Biochemist: Which surface of the target, a bacterial dTTP/UTP pyrophosphatase, does this helical minibinder cover?

Structural biologist: Mainly an exposed helix with hydrophobic and acidic side chains, plus the start of another helix and a nearby strand and loop. All structures and binding outcomes here are computed, not measured.

Biochemist: The target sequence is MASASPRRQDLLDALGIKYKSVPAELDEHFFPGELPRKAAERVAREKAEAVARNFEHGLILAADTIVVCDGKVLGKPQDEDDAFLMLSHLSGKSHEVITAVCIKDIDQAESEVESEVTRVYFRSLSPMEIRTYISSGEAMDKAGAYGIQGLGSVFVERIDGCYFNVVGLPISRVYGMLARRGTNILRNE

The binder starts as NEREEIERALADLIEMIEVFRRYLKRFIKEGEEAPEESLELLIDFHANIIRSFEELQEKVEELQQ

Predicted structure:
């Protein structure tokens, strides 16, 4: 797994999947005019390639998650004031969470990239609620300044799509991608 | 009661104004280096402050009744 995300590790752990967690060290840039979904797919591929250089065999799983609201990509907040503005922007609206997944097969010198979009609906948030959430420290390492697990769950009225995609890894899609490559995680074979 | 509601709304508005002030000051200091997305968030947040202020005015006007 080419990710430092504890949330993605928790999801894989819950499935009993054996993996090595190796962070990908790269600068996650969006290019001017690049569609958000395509940017997430490109970044996921770049993460997989960066990690793959350290291994001679196996499958590399990489992911990238972005938040898009009113056509604008929201990254990780730079500080608590940035987090406050981001949550204020999401308040009372819906937004898209896009997670791209790349599976790199080192042995076959092949890669496959797919992405999943889930729409998330926030209730209206008061400034006090926003400040209290930011004070928890939960906001700062997440795109859009929130996580649907943990304390951020109280902001979400509903979703249209995959919950696990919002967490950071669309498990059903990943399962299908792995199964097509001969890996069946339900059978642990 | 209505007075407590007004005090909470005022406190919320003050918090938003202080966040706006700090963010704007940073934005002006960074100049051309500031991300374009930061300007859009700032403009949207300014609109949110205006709405919050209008809501406070409505609550105060209700005291006349």
């Amino acid at each position: 797994m080419a990710s430092a995300s504890p949330r993605r590790q928790d999801l894989l752990d819950a499935l009993g999947i054996k993996y090595k967690s190796v962070p990908a060290e790269l600068d996650e840039h969006f290019f001017p005019g690049e569609l958000p979904r395509k940017a997430a797919e490109r970044v996921a591929r770049e993460k997989a390639e960066a990690v793959a250089r350290n291994f001679e065999h196996g499958l590399i799983l990489a992911a990238d998650t972005i938040v898009v609201c009113d056509g604008k990509v929201l990254g990780k907040p730079q500080d608590e004031d940035d987090a406050f503005l981001m949550l204020s922007h999401l308040s009372g609206k819906s937004h898209e969470v896009i997670t791209a997944v790349c599976i790199k097969d080192i042995d076959q010198a092949e890669s496959e990239v797919e992405s999943e979009v889930t729409r998330v609906y926030f209730r209206s948030l008061s400034p006090m609620e926003i400040r209290t959430y930011i004070s928890s420290g939960e906001a700062m390492d997440k795109a859009g300044a929130y996580g649907i697990q943990g304390l951020g769950s109280v902001f979400v009225e509903r979703i249209d799509g995959c919950y696990f995609n919002v967490v950071g890894l669309p498990i059903s899609r990943v399962y299908g991608m792995l199964a097509r490559r001969g890996t069946n995680i339900l059978r642990n074979e | 009661n209505e007075r407590e509601e007004i005090e909470r709304a005022l406190a919320d508005l003050i918090e938003m104004i202080e966040v706006f002030r700090r963010y704007l000051k940073r934005f002006i200091k960074e100049g051309e280096e500031a991300p374009e997305e930061s300007l859009e968030l700032l403009i949207d947040f300014h609109a949110n402050i205006i709405r919050s202020f209008e809501e406070l005015q409505e609550k105060v006007e209700e005291l006349q009744q």

The first trial is M16I, in the binder's first helix, where methionine rests against the target's P127. Does it bind worse?

Structural biologist: Yes, it is predicted to be far worse, with no reliable bound arrangement. Stiff, branched isoleucine may not fit where flexible methionine does. The starting sequence remains our working design.

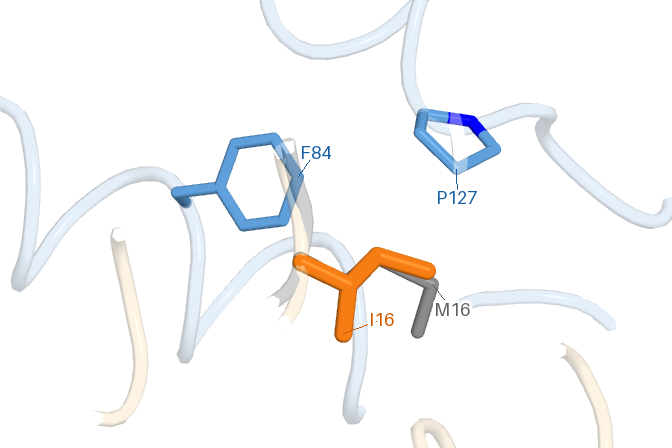
M16I near the target's F84 and P127, with the old side chain gray, the new one orange and target residues blue. The close-ups each come from a single predicted structure, whose polar contacts are dashed; a bond that most other predictions lack is treated as absent in the text.

Biochemist: E15 lies against the target's F84 and forms a salt bridge with its R131. How would E15I fare?

Structural biologist: Likely better, and it joins the working design. Isoleucine gives up the salt bridge but contacts the target's F84, P127, M128 and R131. Covering that largely nonpolar patch probably outweighs the charge pair. The binder's R22 also no longer sits near the like-charged R131.

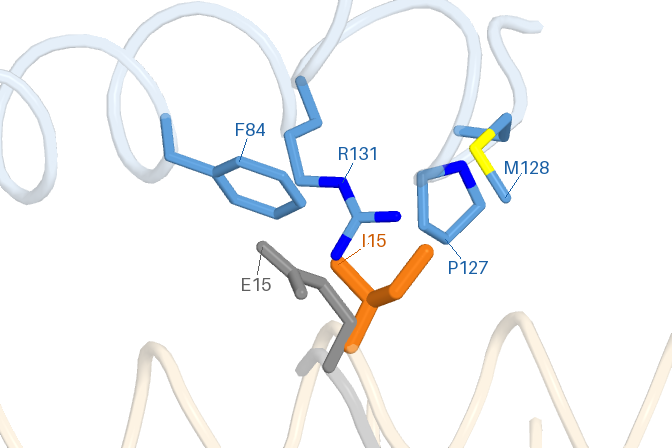
E15I with the target's F84, P127, M128 and R131.

Biochemist: R22 leans on the target's D81 and forms a salt bridge with it. Does R22H improve complementarity?

Structural biologist: No, predicted binding worsens. Histidine only grazes D81, probably because it is shorter and mostly uncharged.

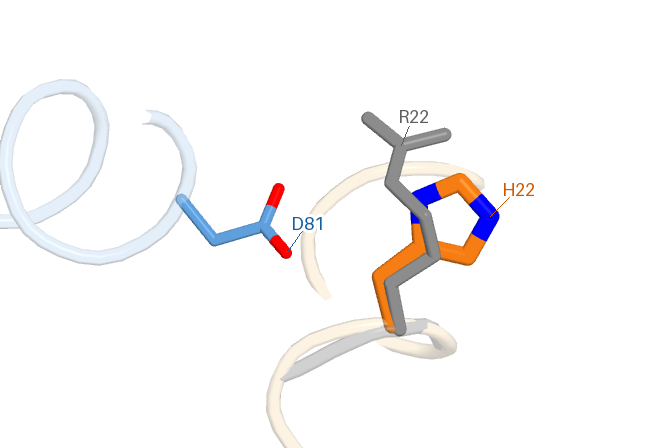
R22H with the target's D81.

Biochemist: F45, in the second helix, sits against the target's F84, L85 and S88. Your verdict on F45Y?

Structural biologist: Strongly detrimental in the prediction, with no dependable docking. The added hydroxyl may lack room or a hydrogen-bonding partner there.

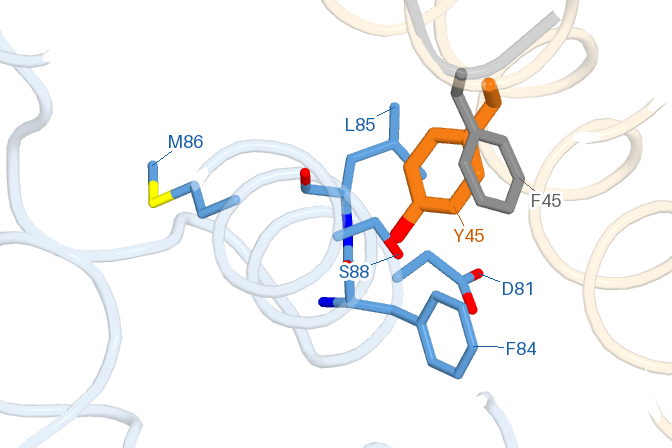
F45Y overlaid on the earlier design's pose, with the target's F84, L85 and S88.

Biochemist: V19 touches the target's D81 and F84. Is V19R worse than the working design?

Structural biologist: Yes, far worse by prediction, and its placement is uncertain. Although D81 offers an opposite charge, arginine is probably too large for valine's space.

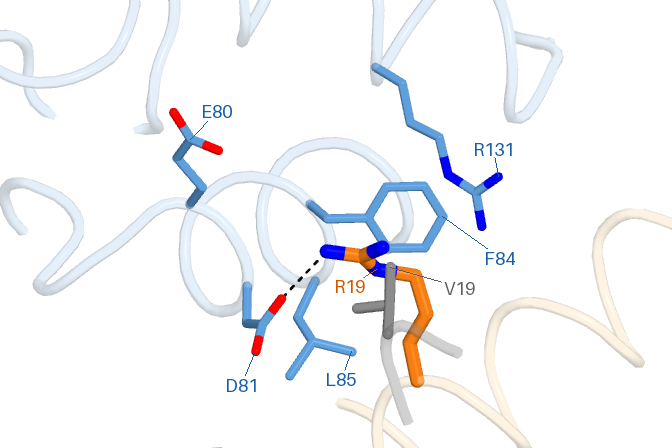
V19R among the target's D81, F84 and L85.

Biochemist: D44 hydrogen-bonds to the target's H89. What would D44K do?

Structural biologist: It would likely bind far worse, and no convincing complex emerges. Lysine cannot accept a hydrogen bond as aspartate can, and the target's K93 may repel it.

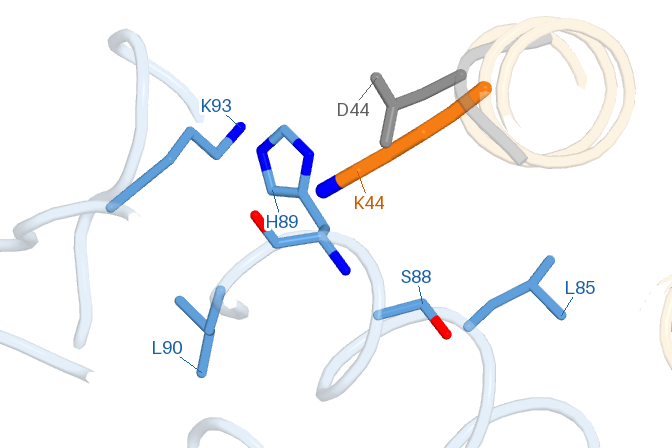
D44K overlaid on the earlier design's pose, with the target's H89 and K93.

Biochemist: Y23 contacts the target's D81, D82 and L85, hydrogen-bonding to D82. Does Y23N improve the fit?

Structural biologist: No, predicted binding falls sharply, with no trustworthy pose. Asparagine is probably too short to supply both the ring's packing and the hydroxyl's reach.

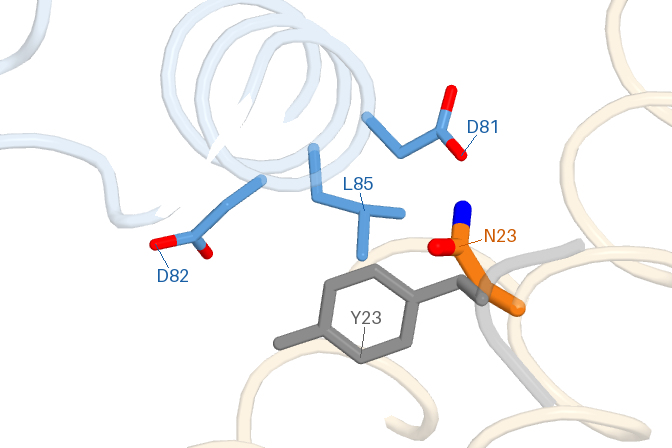
Y23N with the target's D81, D82 and L85.

Biochemist: What is the verdict on D44R, again replacing the aspartate bonded to the target's H89?

Structural biologist: Strongly detrimental, as modelled. Arginine touches H89 and forms a salt bridge with the target's D70, but loses the hydrogen bond and approaches the positive K93. Together with lysine, this suggests that a long, positive side chain is unwelcome here.

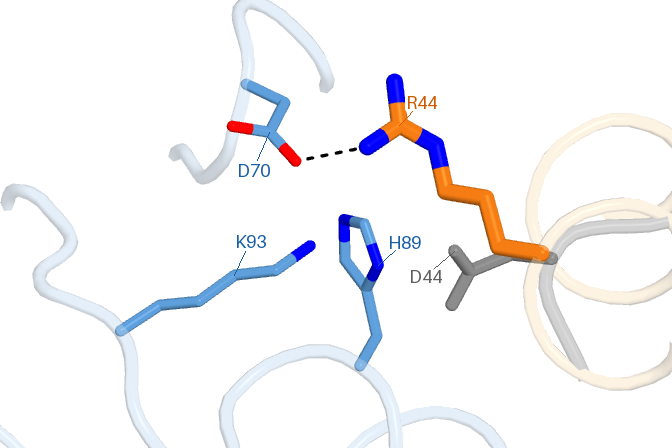
D44R with the target's D70, H89 and K93.

Biochemist: R22L puts leucine in place of the arginine paired with the target's D81. Is it worse?

Structural biologist: Yes, it is predicted to be far worse, without a credible docked position. Leucine and histidine both forfeit the salt bridge, which probably matters, and leucine offers the acid no polar group at all.

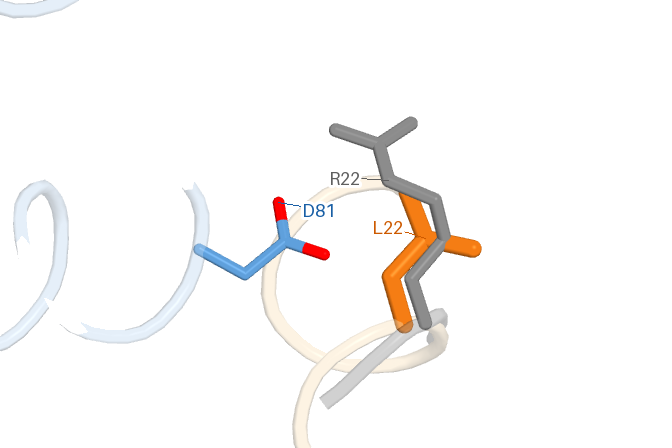
R22L overlaid on the earlier design's pose, with the target's D81.

Biochemist: L42 only brushes the target's L85. How would L42M compare?

Structural biologist: Likely on par, so we keep leucine. Methionine also just brushes L85, while the binder's L41 picks up the target's M86. This marginal position seems to tolerate a similar side chain.

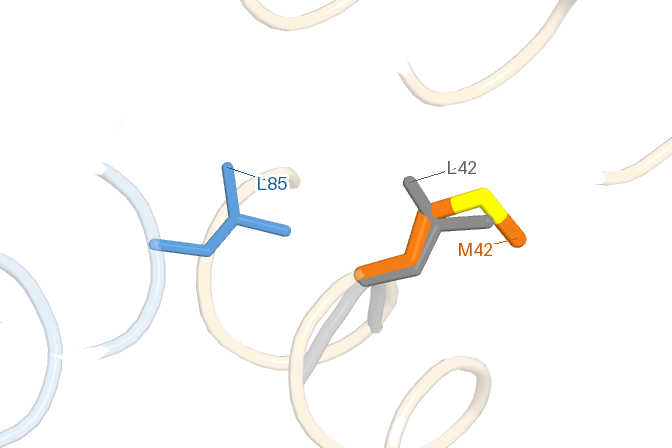
L42M with the target's L85.

Biochemist: In the working design, L41 nestles against the target's L85 and H89. Does L41Y improve complementarity?

Structural biologist: No, computed binding worsens. Tyrosine keeps both partners, but the binder's E40 loses contact with the target's K72. The ring may be too bulky.

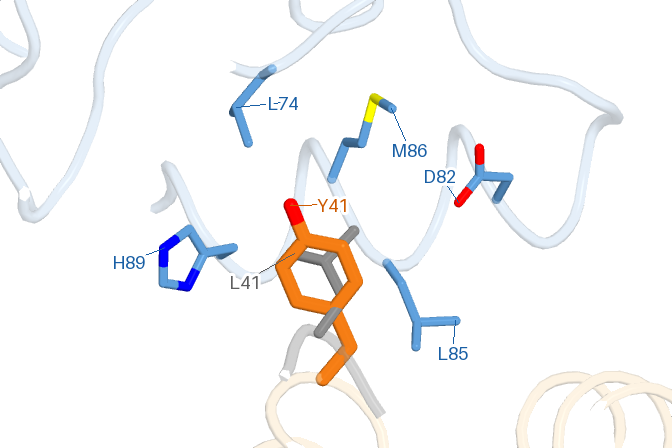
L41Y with the target's L85, M86 and H89.

Biochemist: And the verdict on L41F, replacing that same leucine beside L85 and H89?

Structural biologist: Detrimental, by prediction, even though phenylalanine keeps those contacts and adds the target's L74 and M86. Both rings do worse, so leucine's shape probably suits this site better.

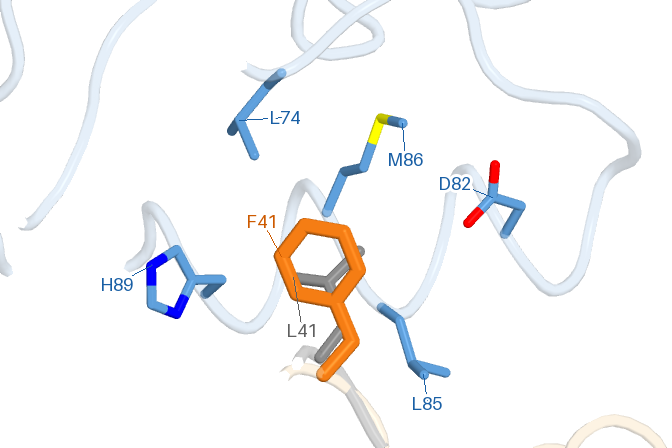
L41F with the target's L74, L85, M86 and H89.

Biochemist: F45H changes the ring lying on the target's F84, L85 and S88. Is that worse?

Structural biologist: Yes, it is expected to bind worse. Histidine keeps F84 and L85 but loses S88, although the binder's V19 gains the target's L85 and L41 gains M86. Given the tyrosine result, this site seems to prefer a wholly nonpolar ring.

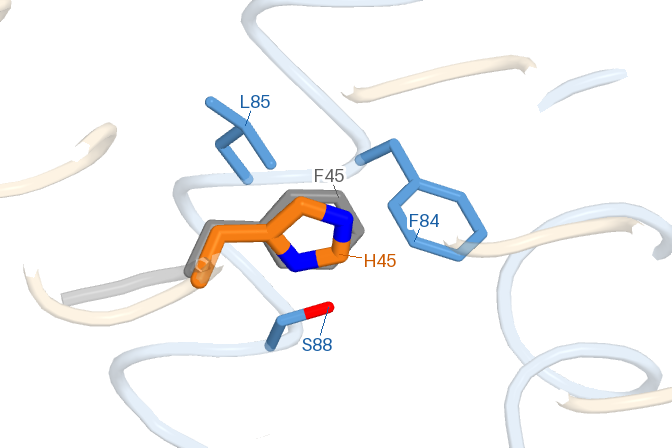
F45H with the target's F84, L85 and S88.

Biochemist: E18 has only a glancing contact with the target's R131. How would E18Q fare?

Structural biologist: Likely about the same, so it is not adopted. Glutamine has no lasting target contact, suggesting that the charge contributes little. Elsewhere, the binder's L41 and D44 settle against the target's M86 and H89, respectively.

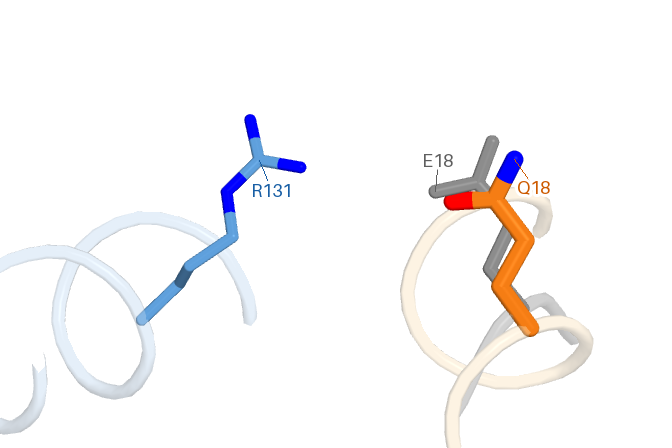
E18Q with the target's R131.

Biochemist: Does L42Y, at the leucine that skims the target's L85, improve the interface?

Structural biologist: No, modelled binding worsens. Tyrosine skims L85 too, so the contacts do not explain the drop.

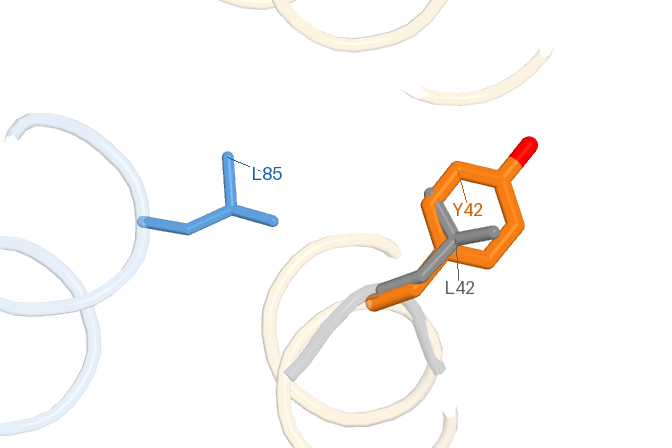
L42Y with the target's L85.

Biochemist: D12 rests on the target's P127. Your verdict on D12W?

Structural biologist: Predicted to be strongly detrimental, leaving the binder's position unresolved. Tryptophan can stack on proline, but here it may simply be too big.

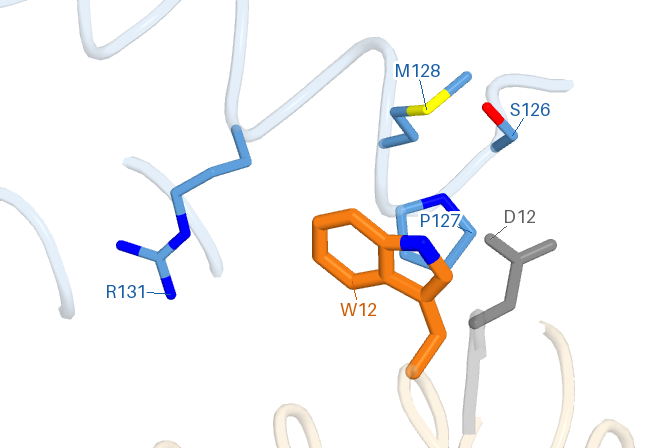
D12W with the target's S126, P127, M128 and R131.

Biochemist: E37, in the second helix, hardly reaches the target's K72. Is E37A worse?

Structural biologist: No, it is predicted to be equivalent, and we keep glutamate. Alanine makes no persistent contact, while the binder's L41 again gains the target's M86. The glutamate appears dispensable.

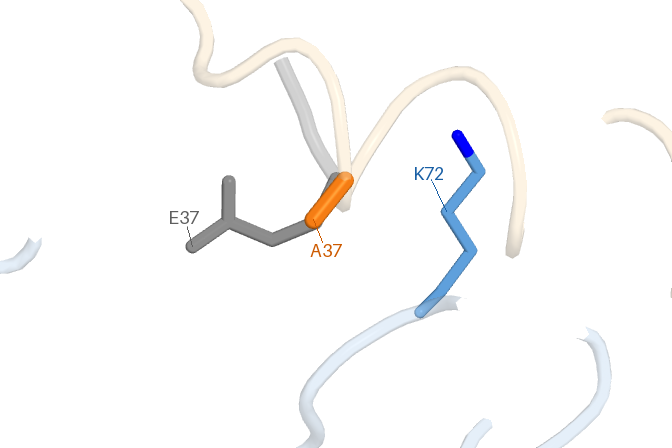
E37A with the target's K72.

Biochemist: Were that same glutamate, at the fringe of K72, replaced to give E37Y, how would the binder fare?

Structural biologist: Likely better, and it enters the working design. Tyrosine lies against the target's L74, D82 and M86 and hydrogen-bonds to D82. The binder's L41 gains M86 and D44 rests on H89, though E40 nears the like-charged D70. Since alanine makes no real difference, the benefit probably comes from tyrosine's new contacts rather than from removing the charge.

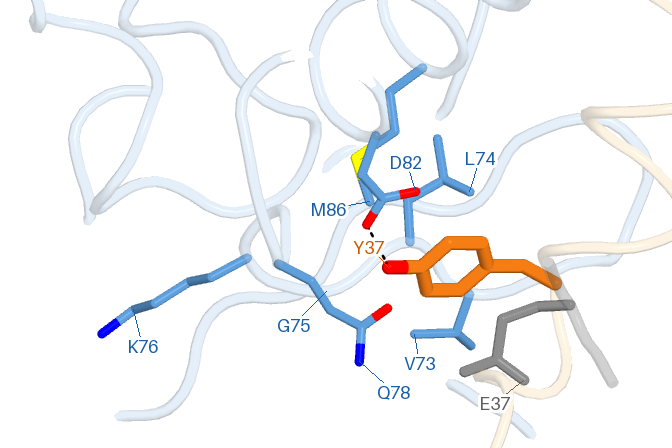
E37Y with the target's L74, D82 and M86.

Biochemist: Which design is best overall?

Structural biologist: The one carrying E15I/E37Y, which has a confidently modelled interface and is predicted to bind far better than the start. Its sequence is NEREEIERALADLIIMIEVFRRYLKRFIKEGEEAPEYSLELLIDFHANIIRSFEELQEKVEELQQ

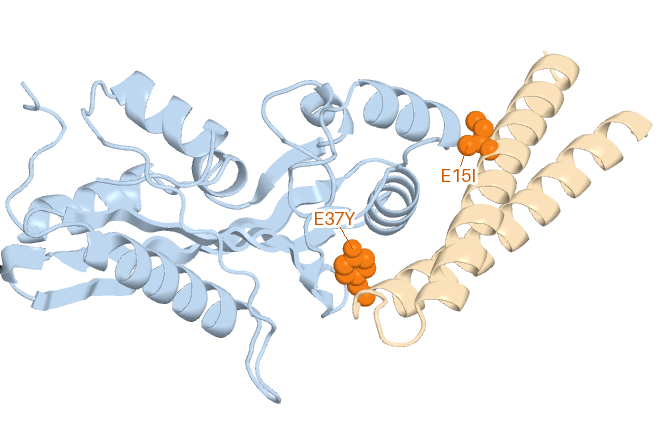
The whole final complex, with the target pale blue, the binder pale orange and the side chains of E15I/E37Y as orange spheres.

Biochemist: So what does this target want from a binder?

Structural biologist: The predictions favor closely fitted hydrophobic side chains with polar partners around them. On the binder, that means I15 over the target's F84, P127 and M128, flexible M16 beside P127, compact V19 and nonpolar F45 against F84, and L41 against L85 and H89. Tyrosines at binder positions 23 and 37 combine packing with hydrogen bonds to the target's D82. The binder's R22 supplies a positive charge for D81, and its D44 a hydrogen bond to H89. Its R26 also pairs with the target's D79, though no trial probes that.

The predictions disfavor bulky replacements at binder positions 12 and 19, isoleucine at 16, aromatic rings at 41, tyrosine at 42, polar rings at 45, positive charge at 44, and losing R22 or Y23. Extra contacts alone are not enough, since the favored replacements both reach nonpolar surface that the old glutamates left largely unused.